A binder at this site on the major sperm protein of Spirurina had to fit a chemically mixed surface, where small nonpolar patches lay among charged side chains and exposed backbone. Covering such patches is favorable, but any polar group buried along with them gives up water and needs a new partner. The binder was a nanobody of 115 residues. All structures and binding outcomes described here were computed, and none was measured.

Target sequence: MVLKRLGKITEERYDLKLEPVELRWSTNGGLQKVFLSNPTNVRRAIKVKCSDNHLYRVNPVYSFIEPGQVLSVDVARQNGGAKVDKMIFVTAKANKGDQNPRTLFTEGASKPMMVLPLIAT

Starting nanobody: EVQLVESGGGLVQTGDSLRLSCAASGSNVSDGIRAWFRQAPGKQRELVARVFVFGSADYADFAKVRFTISRDTAKQTVYLQMSSLRPEDTAVYYCAVRGGADYYWGQGTQVTVSS

Folding the sequences together gives this model.
């Protein structure tokens, strides 16, 4: 039987979904990925922040995440001392015509965020 | 072309358990969101559960305690374990895959729970 497209369904109230729920590291560092899923019908943008920008680098820092999209975010940790940090995904609603996600993250009122613990031991 | 085949439905009694399976085949099955929906006669199709890339899950309120969604990525198969079934769970159950803003689903499997 051929798969049928039945159009938009009744959306349940969900936000973006972050997987995994934390990243654990050795003090030697390395490279890991996190996945951010948009199960909603609303286009979103993200800005990624970190509590220690010298130890951690992230790619991308800004991105759109389309309805139904699963976005891969690379996280790299340098060699460094054991400590606990966090990565913050600041989120915003985006319009279909928005072209630059950075424009949604100007200084001003606080925006929703998702927290990813970074645990090096 | 992706095909989704639901199985495991049937007639059961109140309080029974039932496990639904959804096998996916085809060259375009993504690592995206997979889901179960249901539709009772005369009602809108509603989300039961979703499973994300790494196995995290979301549930509708009615399903949160009694149902468990899981995936076996190697078999491209998603399961819905249903327990403590009630007559109000009677519906056609559809598995689905998310493609952009839309879900795509198969023919469904009937679940009927008698009192």
């Amino acid at each position: 039987m051929v798969l049928k497209r039945l159009g938009k369904i009744t959306e349940e109230r969900y936000d973006l979904k972050l997987e995994p729920v934390e990243l654990r590291w050795s003090t030697n560092g390395g490279l890991q990925k996190v996945f951010l899923s948009n199960p909603t019908n609303v286009r979103r943008a993200i800005k990624v922040k970190c509590s220690d920008n010298h130890l951690y680098r992230v790619n991308p820092v800004y991105s759109f995440i389309e309805p139904g999209q699963v976005l891969s975010v690379d996280v790299a940790r340098q060699n460094g001392g054991a400590k606990v940090d966090k990565m913050i995904f600041v989120t915003a609603k985006a319009n279909k015509g928005d072209q630059n996600p950075r424009t949604l993250f100007t200084e001003g009122a606080s925006k929703p965020m998702m927290v990813l613990p970074l645990i090096a031991t | 072309e992706v095909q989704l085949v639901e199985s495991g439905g049937g007639l059961v009694q109140t309080g029974d358990s039932l496990r639904l399976s959804c096998a996916a085949s085809g060259s375009n099955v993504s690592d995206g969101i997979r889901a179960w929906f249901r539709q009772a006669p005369g009602k809108q199709r509603e989300l039961v559960a979703r499973v994300f890339v790494f196995g995290s899950a979301d549930y509708a309120d009615f399903a949160k305690v009694r149902f468990t969604i899981s995936r076996d990525t190697a078999k491209q198969t998603v399961y819905l374990q249903m327990s403590s079934l009630r007559p109000e769970d009677t519906a056609v159950y559809y598995c689905a895959v998310r493609g952009g803003a839309d879900y795509y689903w198969g023919q469904g499997t009937q679940v009927t729970v008698s009192s």

Residues were numbered sequentially along each chain, without an antibody numbering scheme. Each step was made from and compared with the parent, the best design up to that point.

Step 1 combined Ile33Leu in CDR1, Phe52Met in CDR2 and Tyr104Arg in CDR3, and predicted association with the target deteriorated sharply. In the parent, Ile33 rested on target Pro39, Phe52 covered target Lys17, Ser37 and Pro39, and Tyr104 lay against target Leu3 and Arg5. The variant could not be placed reliably, and the loss could not be assigned to any one edit.

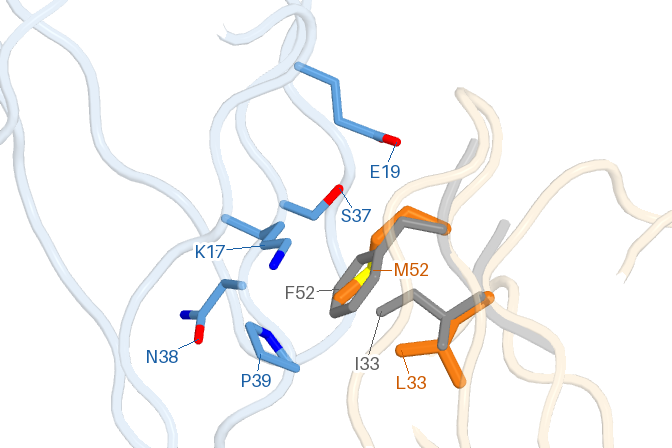
Phe52Met and Ile33Leu laid onto the parent's pose near target Lys17, Ser37 and Pro39, with old side chains gray, new ones orange and target residues blue. The close-ups each come from a single predicted structure, whose polar contacts are dashed; the description keeps to bonds found in a majority of the models.

Introduced together in step 2, the CDR2 edits Arg50Ala and Gly55Leu greatly impaired predicted binding. Arg50 had touched target Tyr14 and Pro39 and hydrogen-bonded to the proline's backbone, while the backbone of Gly55 bonded to target Glu19. Alanine lacks arginine's reach, and leucine restricts a backbone more than glycine does. Either could have mattered, but no dependable pose emerged.

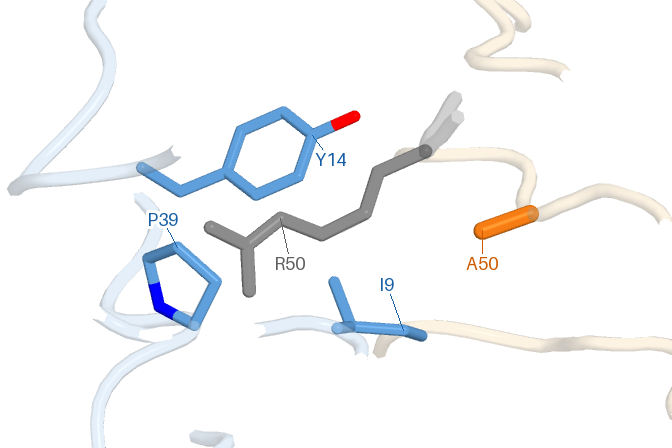
Arg50Ala beside target Ile9, Tyr14 and Pro39.

Following Val53Tyr and Asp58Met in CDR2 at step 3, computed affinity fell steeply. Val53 had met target Val70 and made a backbone hydrogen bond to target Glu19. Asp58 had leaned on target Tyr14 and formed a salt bridge with target Lys17. Tyrosine may have been too large for the valine's place, although the edits were not separated and the new contacts were uncertain.

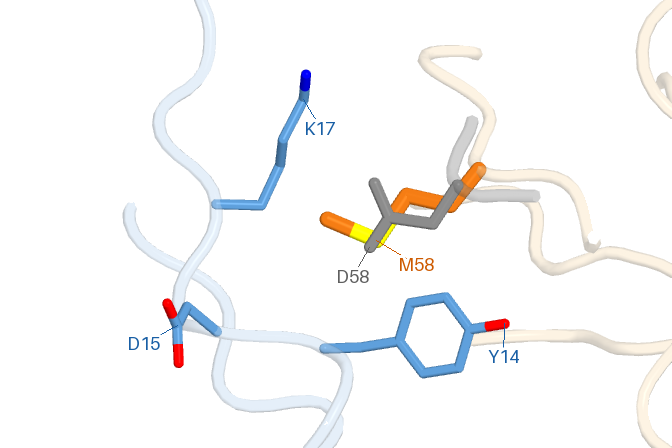
Asp58Met with target Tyr14, Asp15 and Lys17.

In step 4, the expected effect of Arg50Met, Phe54Asp and Ala101Val on affinity was strongly detrimental. Methionine removed the hydrogen-bonding group of Arg50. Phe54 in CDR2 had lain against target Glu19, Pro20 and Phe35, so aspartate there might have been repelled by the glutamate. Ala101 in CDR3 had only grazed target Asn41 and Pro67. No reliable pose was available to distinguish these effects.

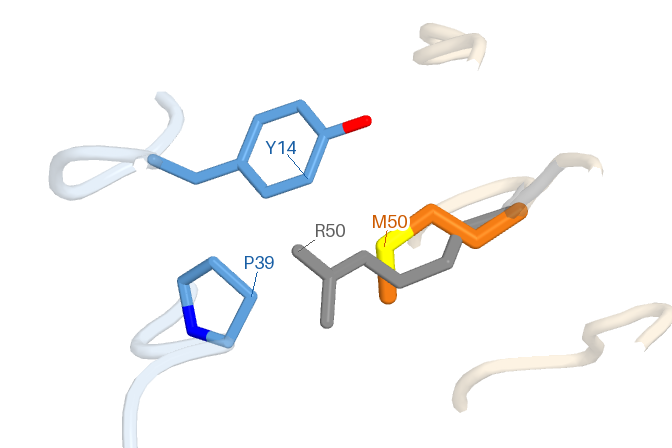
Arg50Met laid onto the parent's pose, near target Tyr14 and Pro39.

Step 5, Arg50Phe alone, was a regression from the parent in predicted binding. A phenyl ring could in principle pack against target Tyr14 and Pro39, but could not donate arginine's hydrogen bond to the proline's carbonyl. The variant's placement was unresolved, but the result suggested that nonpolar bulk was no substitute for a long, flexible, polar side chain.

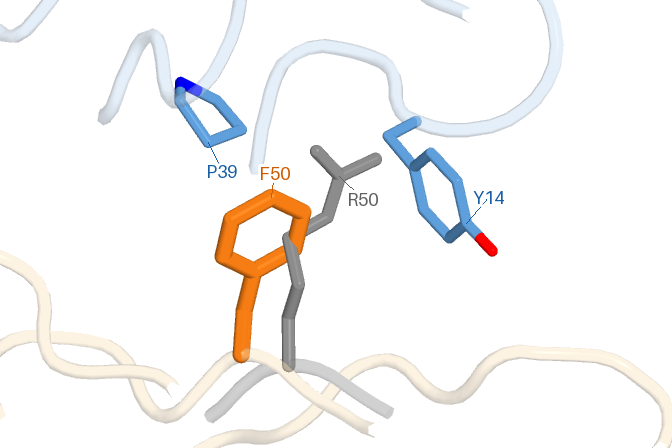
Arg50Phe next to target Tyr14 and Pro39.

With Ile33Val in step 6, modelled association deteriorated. Valine keeps the branching of isoleucine but is a carbon shorter, and may have reached target Pro39 less well. That remained an inference, since the variant had no well-defined position on the target.

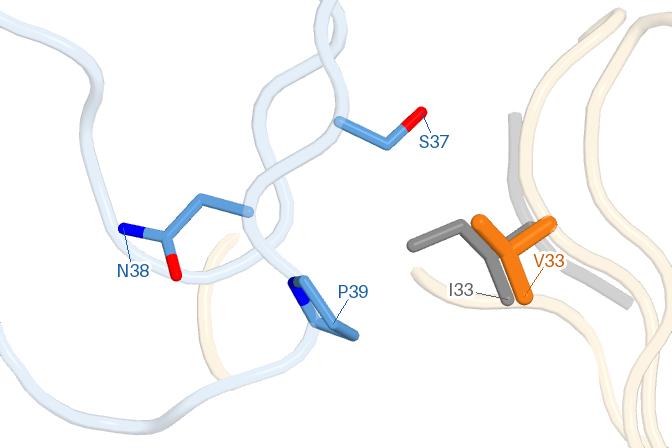
Ile33Val beside target Ser37, Asn38 and Pro39.

When introduced in step 7, Asp58Tyr and Tyr104Phe severely impaired predicted binding. The first put a large neutral ring in place of a small acid near target Tyr14 and Lys17, and the second removed a hydroxyl from the ring lying on target Leu3 and Arg5. Crowding at binder position 58 was plausible, but there was no trustworthy pose to confirm it.

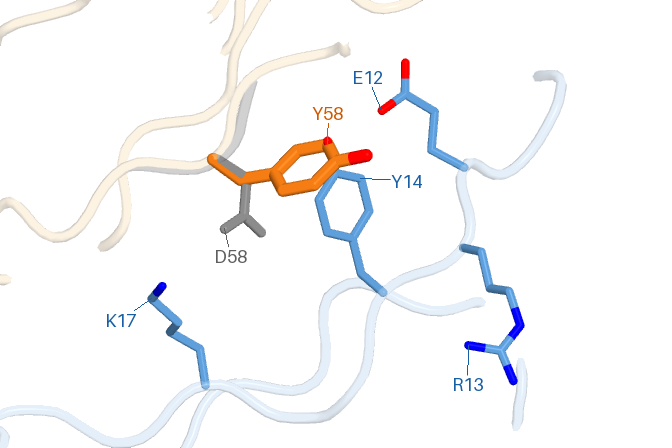
Asp58Tyr laid onto the parent's pose, with target Glu12, Arg13, Tyr14 and Lys17.

Computed affinity after Phe52Leu, step 8, decreased greatly. Phenylalanine had spanned target Lys17, Ser37 and Pro39, whereas the leucine variant could not be positioned with confidence. Both residues are hydrophobic, so the broad, flat face of the ring was probably what suited this patch.

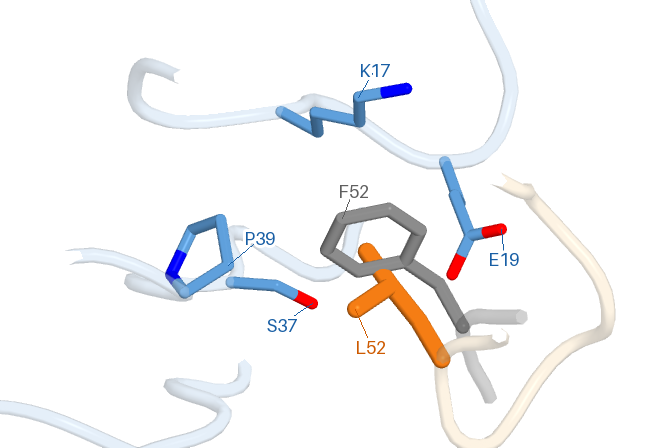
Phe52Leu among target Lys17, Glu19, Ser37 and Pro39.

Step 9 joined Phe52Leu to Tyr59His and Arg98Leu, and the expected effect on affinity was very detrimental. Tyr59 in CDR2 had made a backbone hydrogen bond to target Tyr14. Arg98 in CDR3 had bonded to target Asn41 and to the backbone of target Pro39 and Thr40. The new contacts were undetermined, and since Phe52Leu alone had caused a large loss, the result said little about the other edits.

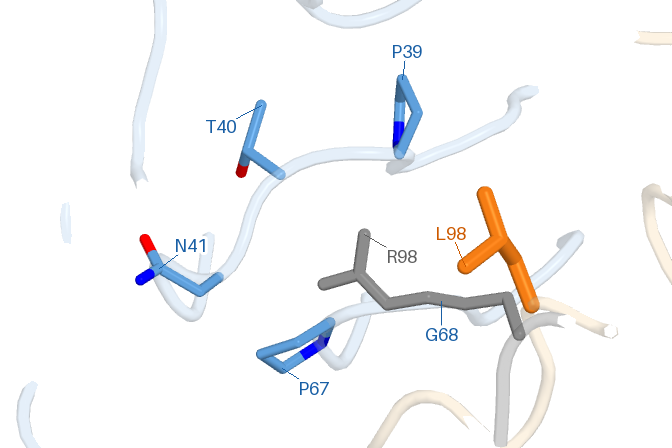
Arg98Leu with target Pro39, Thr40, Asn41, Pro67 and Gly68.

Step 10, Tyr59Phe, brought essentially no change from the parent in predicted binding. The backbone hydrogen bond to target Tyr14 gave way to a glancing contact, suggesting that neither that bond nor the binder's hydroxyl contributed much. The edit was not kept.

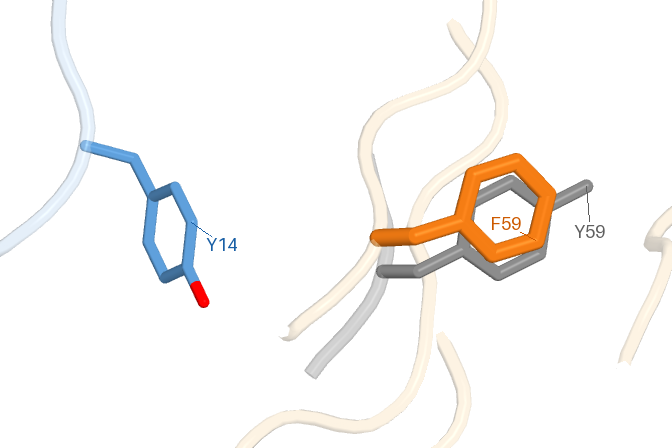
Tyr59Phe beside target Tyr14.

With Arg98Leu alone in step 11, predicted association weakened. Besides its hydrogen bonds, arginine had rested against target Pro39 and Gly68. Leucine offered nonpolar surface but no side-chain donors for the target loop from Pro39 to Asn41, a likely reason for the loss, though its pose was uncertain. The starting design remained the parent.

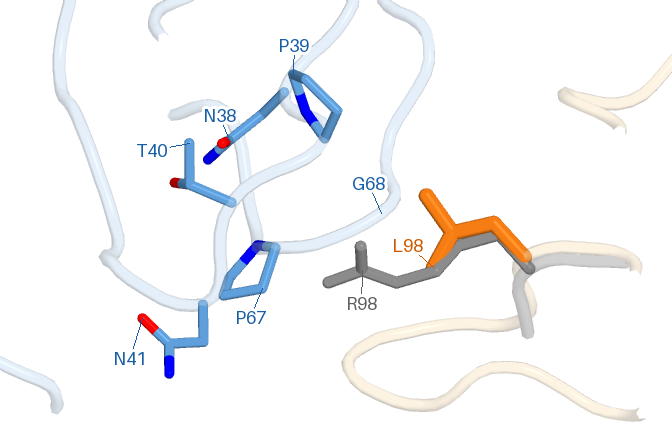
Arg98Leu near target Asn38, Pro39, Thr40, Asn41 and Gly68.

Introduced in step 12, Phe54Leu greatly improved predicted binding, and the variant became the parent. Leucine kept the backbone hydrogen bond to target Glu19 and lay against target Glu19, Pro20 and Phe35, just as phenylalanine had. The contacts therefore did not explain the gain. The smaller side chain may have fitted this patch more comfortably.

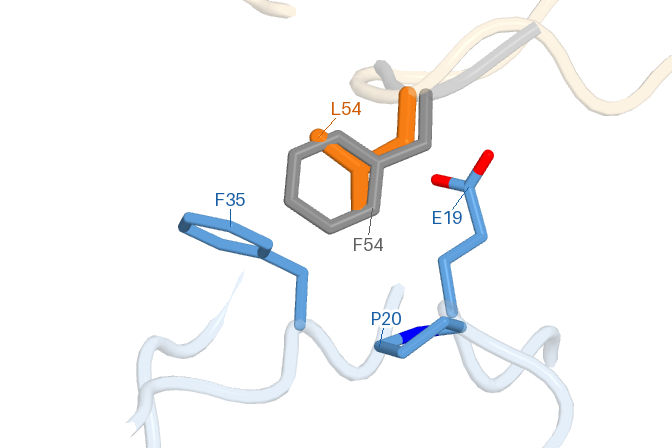
Phe54Leu with target Glu19, Pro20 and Phe35.

Following Asp31Thr in CDR1 and Ala101Ser in CDR3 at step 13, computed affinity was roughly maintained. Before and after, binder position 31 only brushed target Val70, and position 101 only brushed target Asn41 and Pro67. Small polar residues seemed tolerated at these margins, but neither edit was carried forward.

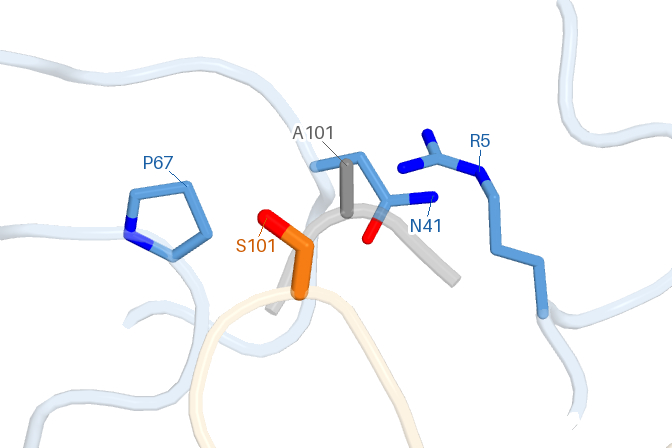
Ala101Ser near target Arg5, Asn41 and Pro67.

In step 14, the expected effect of Asp31Ile and Gly32Ala on affinity was beneficial, and both passed into the parent. Ile31 still only skimmed target Val70, and Ala32 lost the faint contact that glycine had made with it, so direct contacts offered no explanation. Removing a charge or stiffening CDR1 might have helped, but neither edit was tested alone.

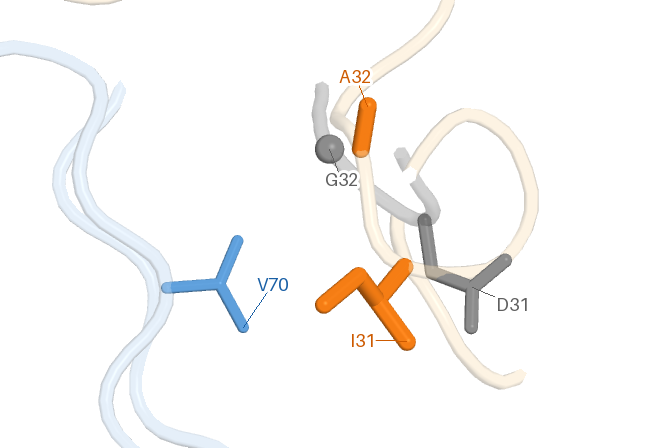
Asp31Ile and Gly32Ala beside target Val70.

Step 15, with Arg98Gly, Gly100Tyr and Tyr103Leu in CDR3, was a regression in predicted binding. Gly98 lost arginine's hydrogen bonds to target Pro39, Thr40 and Asn41, and Leu103 lost tyrosine's contact with target Ile9. Tyr100 reached target Met1, Thr40 and Asn41, where glycine had hardly touched the target. The binder also shifted, breaking the salt bridges from Asp58 to target Lys17 and from Asp102 to target Arg5, and parting Trp105 from target Leu6. The new packing apparently did not repay what was lost.

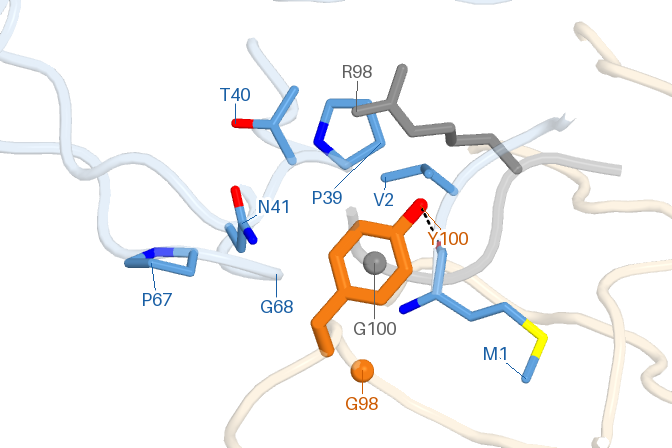
Gly100Tyr and Arg98Gly with target Met1, Pro39, Thr40, Asn41 and Gly68.

With Ile33Phe, Arg50Val and Tyr104Val in step 16, modelled association deteriorated. Ile33 had touched target Ser37, Pro39 and Val70, whereas Phe33 met Pro39 and Gly68. Val50 kept target Tyr14 but lost Pro39, and Val104 no longer reached target Leu3 or Arg5. The binder moved, bringing its framework Leu47 onto target Ile9 while losing its Asp102 salt bridge and the contact of Trp105 with target Leu6. A poorer fit around target Pro39 was one possible cause.

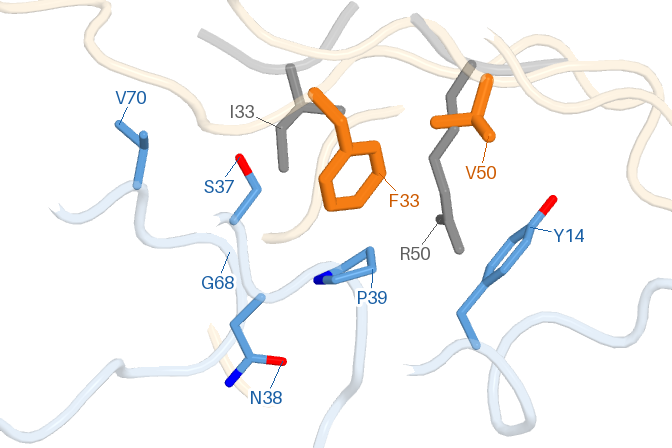
Ile33Phe and Arg50Val among target Tyr14, Ser37, Pro39, Gly68 and Val70.

When introduced into CDR2 in step 17, Ser56Arg had no clear effect on predicted binding and was not kept. Arginine retained the backbone hydrogen bond to target Glu19, reached target Val21 and bonded to the backbone of target Leu18. However, serine's side-chain bond to Glu19 disappeared, the new positive charge sat near target Lys17, and binder Leu54 came off target Pro20. The gains and losses seemed to cancel.

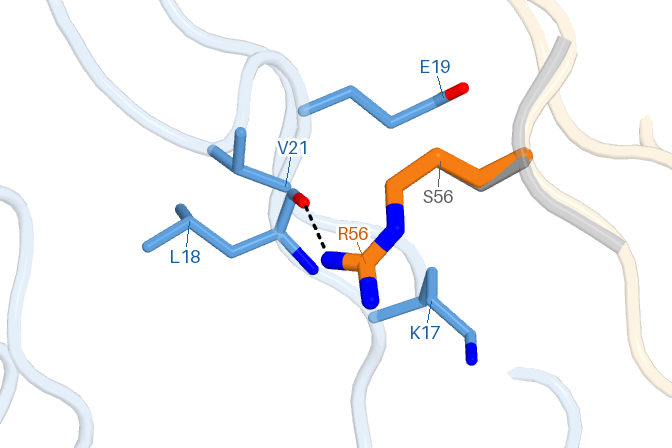
Ser56Arg with target Lys17, Leu18, Glu19 and Val21.

After Leu54Ile in step 18, computed affinity decreased, so leucine stayed. Both isomers touched target Glu19, Pro20 and Phe35 and kept the backbone hydrogen bond, leaving no local explanation. Branching next to the backbone may have suited the loop less well. Farther away, binder Asp102 and Trp105 lost target Arg5 and Leu6, respectively, though this need not have been the cause.

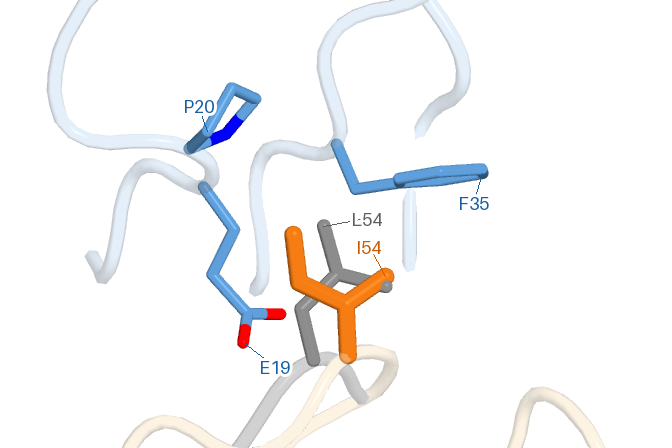
Leu54Ile beside target Glu19, Pro20 and Phe35.

In step 19, the expected effect of Asp58Asn, Gly99Ser and Asp102Gly on affinity was beneficial, and all three were kept. Asn58 gave up the salt bridge to target Lys17. Gly102 in CDR3 gave up the bridge to target Arg5, packing against target Gly7 and a hydrogen bond to the backbone of target Lys8. Binder position 99 had no stable contact before or after. The pose shifted, and Trp105 left target Leu6. These losses did not explain the gain, but showed that both salt bridges were dispensable in this combination, perhaps because exposed ion pairs barely repay the water they displace.

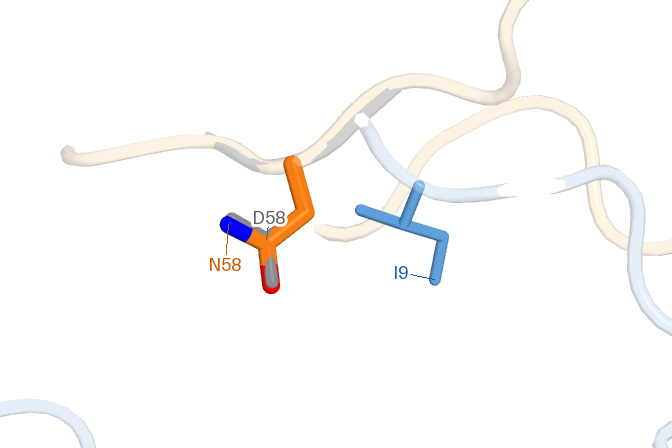
Asp58Asn, with the old binder laid onto the new pose and target Ile9 drawn.

The best design came from step 19 and was predicted to bind far better than the start, with a confidently modelled interface. It carried Asp31Ile, Gly32Ala, Phe54Leu, Asp58Asn, Gly99Ser and Asp102Gly.

Final nanobody: EVQLVESGGGLVQTGDSLRLSCAASGSNVSIAIRAWFRQAPGKQRELVARVFVLGSANYADFAKVRFTISRDTAKQTVYLQMSSLRPEDTAVYYCAVRSGAGYYWGQGTQVTVSS

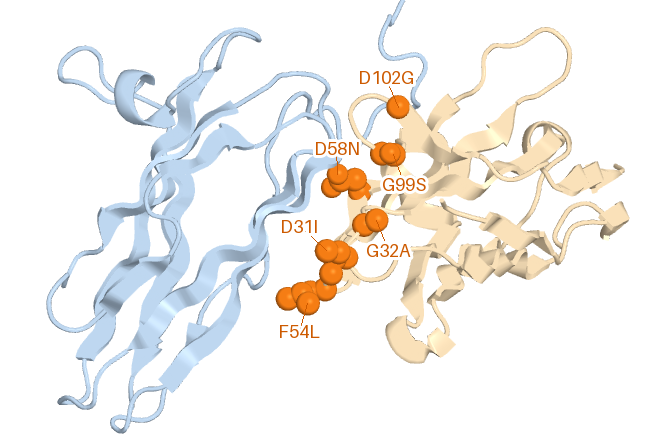
The whole final complex, with the target pale blue, the binder pale orange and side chains that differ from the start as orange spheres.

The predictions favored an interface organized around target Glu19 and Pro39. The binder's backbone from Val53 to Ser56, together with the serine hydroxyl, hydrogen-bonded to Glu19, while Val53 covered target Phe35 and Val70. At binder position 54, leucine was preferred to both phenylalanine and isoleucine. Around target Pro39, the favored side chains were isoleucine at 33, an aromatic ring at 52 and arginines at 50 and 98, the latter donating hydrogen bonds to the target loop.

The predictions argued against shortening Ile33, exchanging the Phe52 ring for an aliphatic chain, or making either arginine nonpolar. They favored neutral residues in place of the binder's aspartates at 31, 58 and 102, but only as parts of combined edits, and variants with bulky methionine or tyrosine at 58 fared poorly. Added contacts alone did not ensure better predicted binding, and the favored designs kept the packing and hydrogen bonds around target Glu19 and the Pro39 loop largely in place.